# Designing a nanobody against an ACT domain-containing protein

The target is an ACT domain-containing protein from Planctomycetia, possibly a single domain of it. The site lies mostly on its beta strands and neighbouring loops.

Target sequence: MVQFSIFLANRVGKMMELVKWLDEQHVRIAALAVHEASDHAVVRVVTSNANVTRSVLTEQHLTFIESDILVVALDRDHTLSDMCRFVLSAELNIRFTYPLFGWEGGPAAIALAIDDPTMAGQILRRKEFRLLGEADMPSLPV

Starting nanobody: QVQLQESGGGLVQAGGSLRLSCAASGSSISDGAAGWYRQAPGKQREFVAISHGDRPQYAGSVKGRFTISRDNAKNTVYLQMNSLEPEDTAVYYCNVYKNDEFYWGQGTQVTVSA

Co-folded model of the target and the binder:
Amino acid sequence: MVQFSIFLANRVGKMMELVKWLDEQHVRIAALAVHEASDHAVVRVVTSNANVTRSVLTEQHLTFIESDILVVALDRDHTLSDMCRFVLSAELNIRFTYPLFGWEGGPAAIALAIDDPTMAGQILRRKEFRLLGEADMPSLPV
Amino acid sequence: QVQLQESGGGLVQAGGSLRLSCAASGSSISDGAAGWYRQAPGKQREFVAISHGDRPQYAGSVKGRFTISRDNAKNTVYLQMNSLEPEDTAVYYCNVYKNDEFYWGQGTQVTVSA
Repeated sequence: MVQFSIFLANRVGKMMELVKWLDEQHVRIAALAVHEASDHAVVRVVTSNANVTRSVLTEQHLTFIESDILVVALDRDHTLSDMCRFVLSAELNIRFTYPLFGWEGGPAAIALAIDDPTMAGQILRRKEFRLLGEADMPSLPV
Repeated sequence: QVQLQESGGGLVQAGGSLRLSCAASGSSISDGAAGWYRQAPGKQREFVAISHGDRPQYAGSVKGRFTISRDNAKNTVYLQMNSLEPEDTAVYYCNVYKNDEFYWGQGTQVTVSA
């Protein structure tokens, strides 16, 4: 999955506009987190359509970066505790996590920023965790 | 941890040019965002330019005059400043965003005389 890290000097006004612009394109914001950094904010988003998100951010002249992130479905048999234990046992460092917003019929899920997402993904799949992609996330209704 | 060292500041006449350099050490900047901010006396620090991959972005006040570039093999980011104006006078700070942290240099003074 793609995480967008968006650099905002006035995060309140621009975040509201971002939500509106993505909504108009029927793009779901699946996860959002705000990180304070010196004299501005970094807004992290995961969306149902990275290509459209990138176009919107570019058209609005926003400063952003993209990074690989895992989206891990959690349930009774695939817990947050087990996820952490398996990746730490492989000596991978978790940078941060944040929850996804739910959608009807969707699983509980978490965004996982980690060293070596490819290896982490292989480990978690071997332990039968479900990793979500954009195809698993419904767009906003037309 | 990333350590940043700016150089290339100085005094220049209006219409002149300067090239700023920022050497990074401690970690590679190739997978991070690297950029420049500036602070004039009595003003808030403001965004100038940022580079991540092949997609540079600029503040409107410097677009077309300034060019950010990077040399990942030298772990260095550059700011070419052309057509300088007195309003460009400020301390220029190198910045790297990596692993969800900002790293800052100590700054280099740029002074543009009329």

Every structure and outcome here is computed, and none is measured. Residues are numbered sequentially along each chain, without an antibody numbering scheme. Mutations are always in the nanobody, and each design is compared with the parent sequence, the best so far.

## Design 1

What happens with Gly32 to Tyr, Gln57 to Thr and Glu101 to Arg? Only Gln57, in CDR2, has steady contacts beforehand, hydrogen bonding to target Leu62 and Thr63.

Prediction: Predicted affinity increases greatly, and this becomes the parent sequence. The nanobody shifts, with Thr57 and Arg55 hydrogen bonding to target Thr63, and His52 to the backbone of target Phe64. Tyr32 grazes target Ile65, while Arg101 makes no lasting contact. A better-seated CDR2 may explain the gain, but no single mutation can be credited.

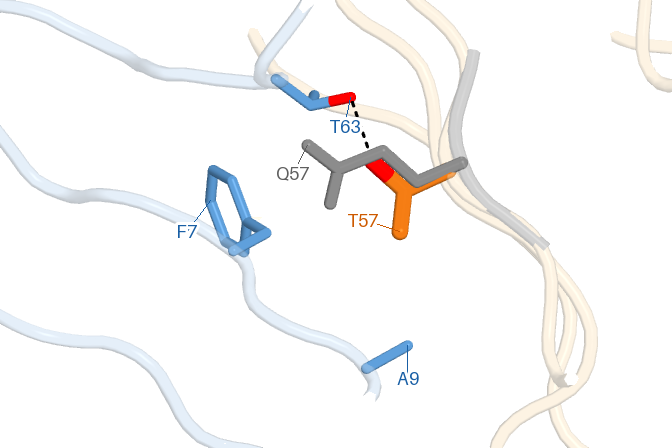
Gln57 to Thr near target Phe7, Ala9 and Thr63, overlaid on the new pose, with the old side chain gray, the new orange and target residues blue. Here and below, any dashes link polar atoms that lie close in one sampled model; some don't hold up in repeat predictions, and the text doesn't count them.

## Design 2

Tyr58 in CDR2 brushes target Ala9. What does Tyr58 to Phe do?

Prediction: Expected affinity is about the same, and the parent sequence stays. Phe58 keeps the faint contact, suggesting that the hydroxyl contributes little.

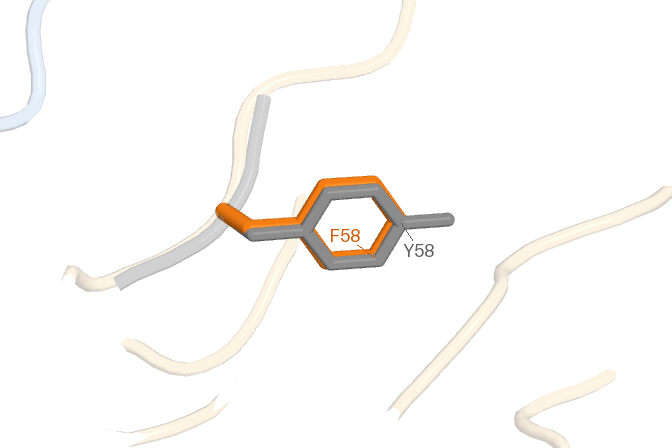
Tyr58 to Phe, with no target residue close enough to draw.

## Design 3

How do Tyr32 to Gln and Phe102 to Leu fare? Tyr32 in CDR1 grazes target Ile65, and Phe102 in CDR3 rests against target Phe7 and Val42.

Prediction: The nanobody is far less likely to bind, by the model, and neither mutation is kept. It cannot be placed reliably on the target, so contacts cannot show which replacement matters.

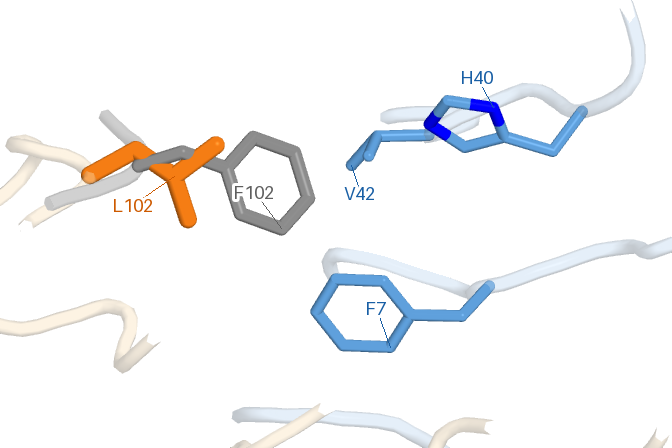
Phe102 to Leu, overlaid on the parent pose, with target Phe7, His40 and Val42.

## Design 4

In CDR2, Ile50 lies against target Phe7 and Thr57 hydrogen bonds to target Thr63. What follows from Ile50 to Phe with Thr57 to Ser?

Prediction: Predicted affinity decreases sharply, no dependable pose emerges, and the parent sequence stands. The larger ring may crowd target Phe7, or serine, lacking threonine's methyl group, may hold its position less well.

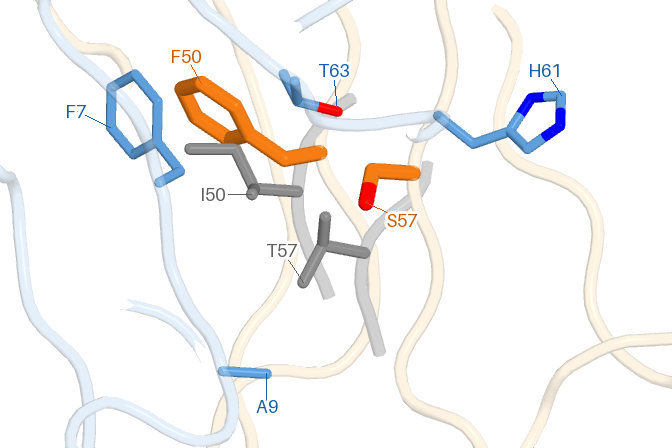
Thr57 to Ser and Ile50 to Phe, with target Phe7, Ala9, His61 and Thr63.

## Design 5

What about Tyr97 to Glu, Asn99 to Asp and Asp100 to Gly in CDR3? Tyr97 touches target Ser5, Phe7 and Val42 and hydrogen bonds to Arg44. Asn99 meets target Arg95. Asp100 hydrogen bonds to target Gln3, forms salt bridges with Arg44 and Arg95, and touches Phe96.

Prediction: These mutations are expected to reduce affinity greatly and are dropped. The pose is uncertain, but losing both the ring at 97 and the side chain at 100 plausibly strips away packing and hydrogen bonds.

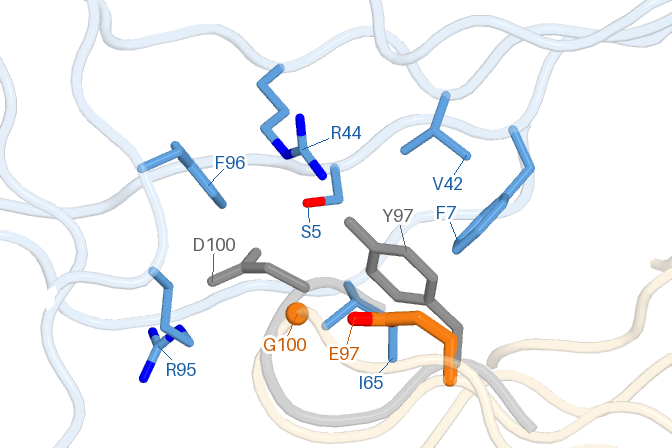
Asp100 to Gly and Tyr97 to Glu, overlaid on the parent pose, with target residues including Phe7, Arg44 and Phe96.

## Design 6

Asp31 in CDR1 skims target Ile65, and Asn99 in CDR3 leans on target Arg95. What comes of Asp31 to Val and Asn99 to Ser?

Prediction: Predicted affinity decreases, so the parent sequence remains. Val31 has no steady partner, and the shorter Ser99 scarcely reaches target Arg95. Either loss could contribute.

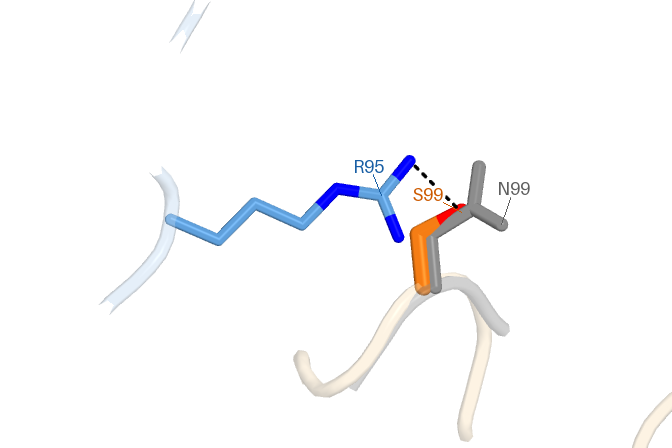
Asn99 to Ser beside target Arg95.

## Design 7

What is the effect of Arg55 to Ser? This CDR2 arginine lies against target Leu62, and its backbone hydrogen bonds to target Thr63.

Prediction: Modelled affinity is essentially unchanged, and Arg55 stays. Ser55 keeps the backbone bond, which needs no particular side chain and may explain the tolerance. Nanobody His52 loses its bond to target Phe64 at little apparent cost.

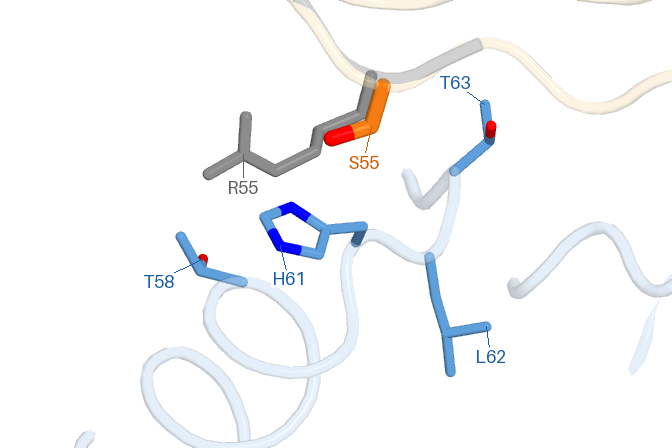
Arg55 to Ser, with target Thr58, His61, Leu62 and Thr63.

## Design 8

In CDR3, Asp100 pairs with target Arg44 and Arg95 and contacts Gln3 and Phe96, while Phe102 covers target Phe7 and Val42. How do Asp100 to Asn and Phe102 to Ser compare?

Prediction: The pair is expected to enhance affinity and enters the parent sequence. Asn100 loses the salt bridges but still hydrogen bonds to target Gln3 and touches Phe96. Ser102 has no steady contact. Nanobody Tyr97 leaves target Val42, gaining a hydrogen bond to Ser5 and packing against Ile65. This resettling may outweigh the losses, though the mutations' effects cannot be separated.

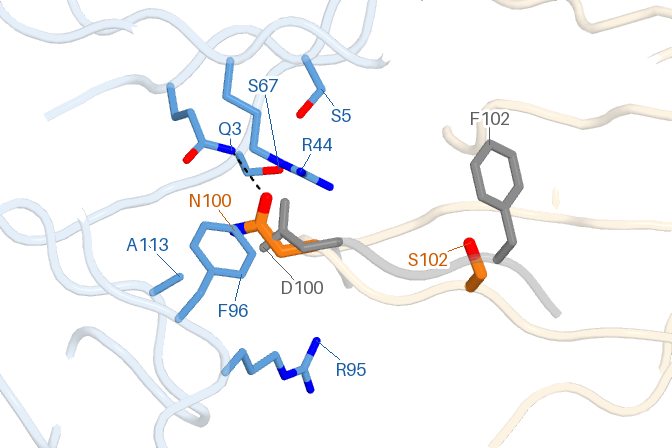
Asp100 to Asn and Phe102 to Ser, with target residues including Gln3, Arg44, Arg95 and Phe96.

## Design 9

Gly53 in CDR2 makes no lasting contact with the target. What does Gly53 to Glu do?

Prediction: By the model, the nanobody is more likely to bind, and Glu53 is carried forward. It has no steady partner either, so contacts do not explain the gain.

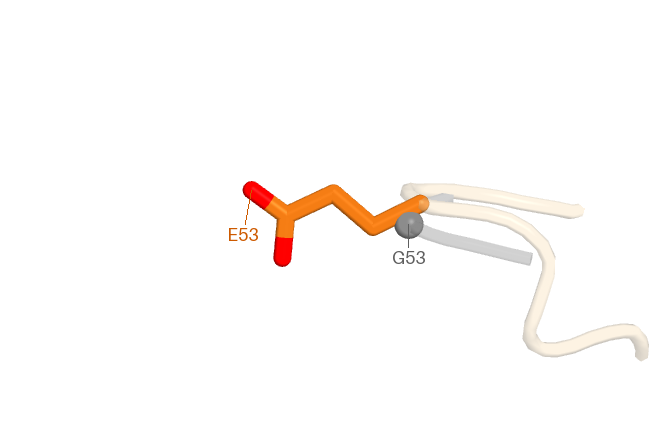
Gly53 to Glu, with no target residue near enough to show.

## Design 10

What results from Tyr97 to Ser, Lys98 to Met and Arg101 to Ser in CDR3? Tyr97 hydrogen bonds to target Ser5 and Arg44 and sits against Phe7 and Ile65. Lys98 also touches target Ile65, and Arg101 lies against the like-charged target Arg95.

Prediction: Predicted affinity decreases steeply, and the mutations are discarded. The pose shifts: Ser97 only grazes target Ile65, Met98 and Ser101 lack steady contacts, and Asn100 leaves target Gln3 and Phe96. Losing the tyrosine may unseat the loop, though the other mutations could contribute.

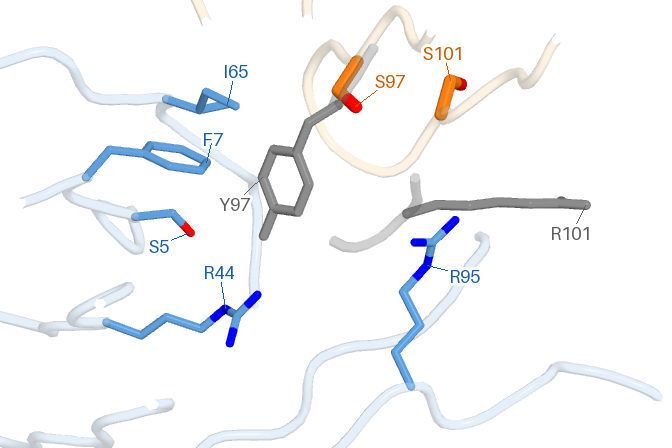
Tyr97 to Ser and Arg101 to Ser, with target Ser5, Phe7, Arg44, Ile65 and Arg95.

## Design 11

Asn100 in CDR3 hydrogen bonds to target Gln3 and rests on Phe96. How does Asn100 to Ala fare?

Prediction: This mutation alone is expected to reduce affinity greatly, so Asn100 stays. Ala100 touches target Arg95 and Phe96, but its methyl group cannot hydrogen bond to Gln3. Packing alone appears insufficient here.

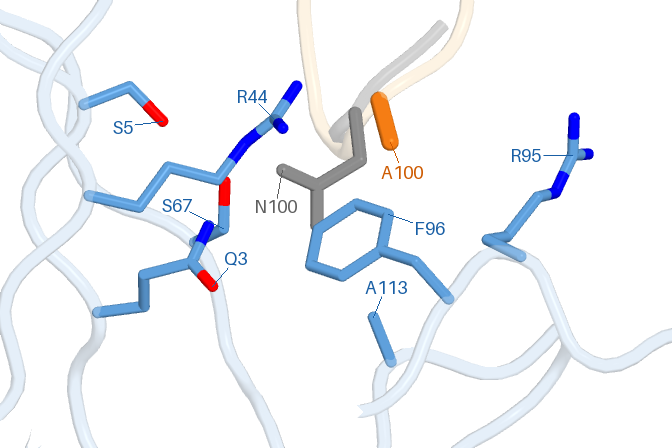
Asn100 to Ala, with target residues including Gln3, Arg95 and Phe96.

## Design 12

What happens with Ser51 to Ala, at a CDR2 position that just reaches target Thr63?

Prediction: Computed affinity holds about level, and the parent sequence is retained. Ala51 makes the same marginal contact, so the hydroxyl seems dispensable.

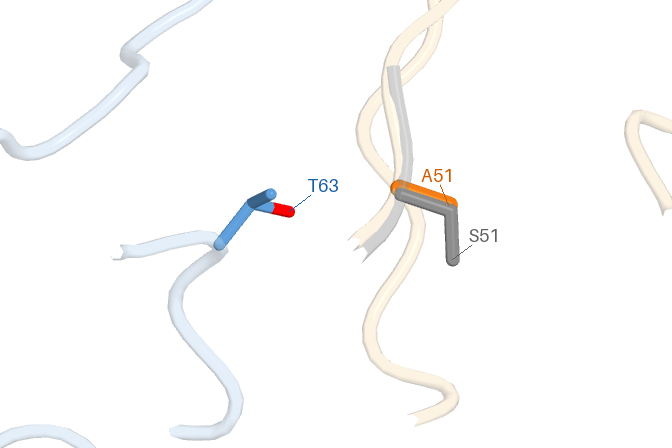
Ser51 to Ala beside target Thr63.

## Design 13

How do Tyr32 to Thr, Tyr97 to Asp and Asn100 to Ser act together? Tyr32 skims target Ile65, Tyr97 engages target Ser5, Phe7, Arg44 and Ile65, and Asn100 meets target Gln3 and Phe96.

Prediction: Binding is much less likely, by the model, and the parent sequence stands. No convincing pose appears. Aspartate probably cannot replace the ring's packing, and serine may be too short to reach target Gln3, but neither effect is isolated.

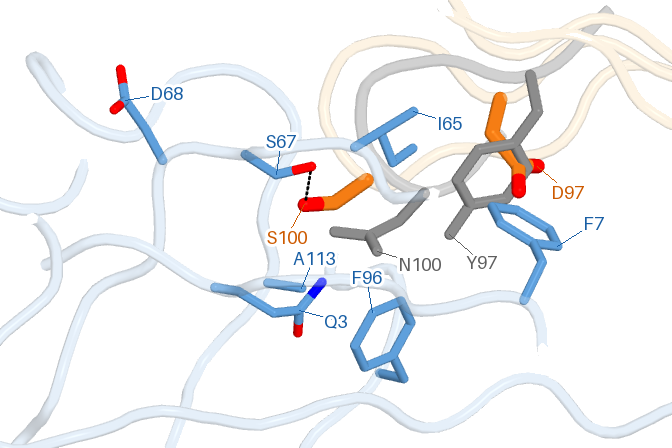
Tyr97 to Asp and Asn100 to Ser, with target residues including Gln3, Phe7, Ile65 and Phe96.

## Design 14

Thr57 touches target Ala9 and hydrogen bonds to Thr63, nearby nanobody Ala59 has no steady partner, and Arg101 meets target Arg95. What about Thr57 to Asp, Ala59 to Gln and Arg101 to Tyr?

Prediction: Predicted affinity decreases, and none is kept. Asp57 only brushes target Phe7, Leu8, Ala9 and Thr63. Gln59 stays unengaged, and Tyr101 rests on target Arg95. Losing the bonds to Thr63 probably outweighs any relief of charge repulsion.

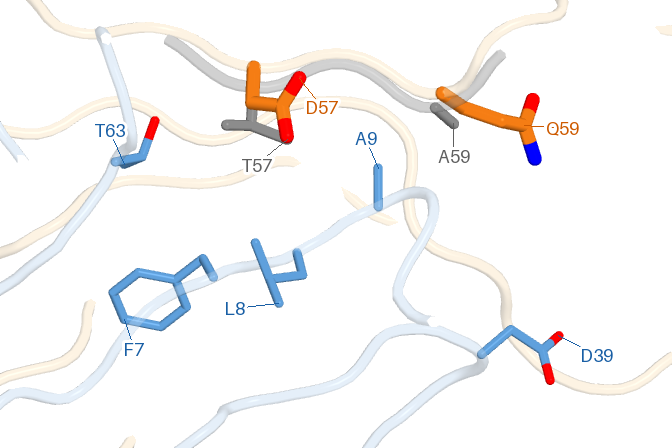
Thr57 to Asp and Ala59 to Gln, with target Phe7, Leu8, Ala9, Asp39 and Thr63.

## Design 15

Pro56 in CDR2 lightly contacts target Thr63. What does Pro56 to Ile do?

Prediction: The model finds binding about as likely as before, and Pro56 stays. Ile56 forms a backbone hydrogen bond to target Thr63, perhaps using the amide hydrogen that proline lacks. Neither this nor new framework contacts with target His40 and Ala41 bring a clear benefit.

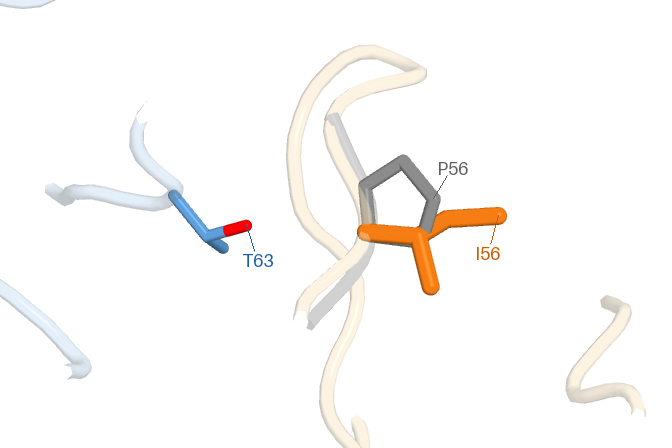
Pro56 to Ile beside target Thr63.

## Design 16

What follows from Ile50 to Thr, Ser51 to Asn and Asn100 to Gly? Ile50 sits against target Phe7 and Thr63, Ser51 grazes that threonine, and Asn100 contacts target Gln3 and Phe96.

Prediction: Predicted affinity decreases greatly, with no reliable pose, and the parent sequence remains. Glycine removes the polar side chain at 100, a likely cost given the alanine result. Threonine may also cover target Phe7 less well.

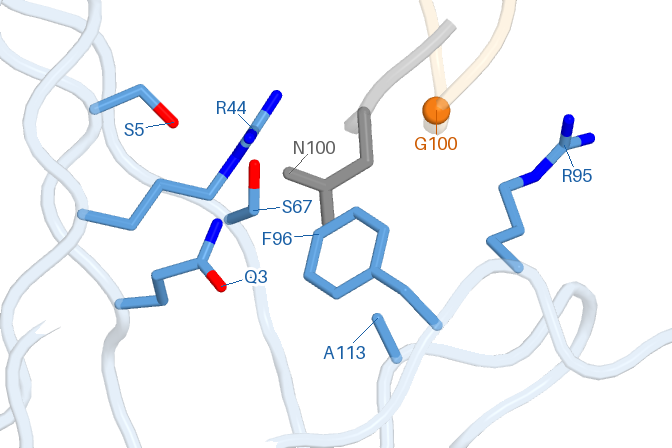
Asn100 to Gly, overlaid on the parent pose, with target residues including Gln3, Arg44 and Phe96.

## What does this target want from a binder?

Design 9 is the best overall, with a confidently modelled interface and far higher predicted affinity than the start. It carries Gly32 to Tyr, Gly53 to Glu, Gln57 to Thr, Asp100 to Asn, Glu101 to Arg and Phe102 to Ser.

Final nanobody: QVQLQESGGGLVQAGGSLRLSCAASGSSISDYAAGWYRQAPGKQREFVAISHEDRPTYAGSVKGRFTISRDNAKNTVYLQMNSLEPEDTAVYYCNVYKNNRSYWGQGTQVTVSA

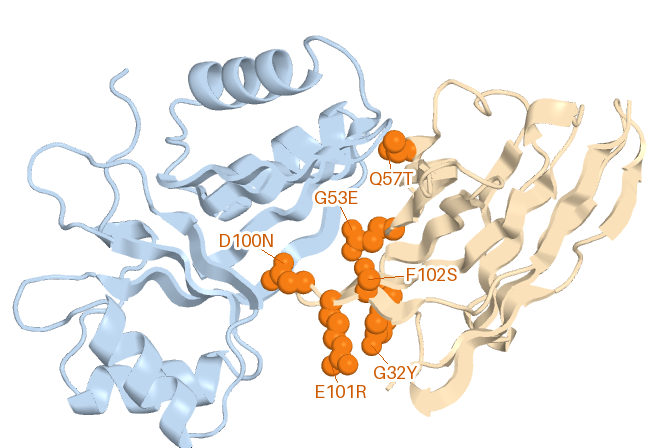
The final complex, with the target pale blue, the nanobody pale orange and side chains that differ from the start as orange spheres.

In CDR3, the predictions favor tyrosine at 97, packing against target Phe7 and Ile65 while hydrogen bonding to Ser5 and Arg44. At 100 they favor a polar side chain, such as asparagine, that reaches target Gln3; a negative charge is unnecessary. In CDR2, they favor an aliphatic Ile50 against target Phe7 and Thr57 bonded to target Thr63. Glu53 helps for reasons unseen in the contacts, while positions 51, 55, 56 and 58 tolerate the single mutations tried.

The clearest thing to avoid is removing the polar side chain at 100. The predictions also disfavor small or acidic residues at 97, phenylalanine or threonine at 50, and aspartate or serine at 57, though that evidence comes only from combined mutations.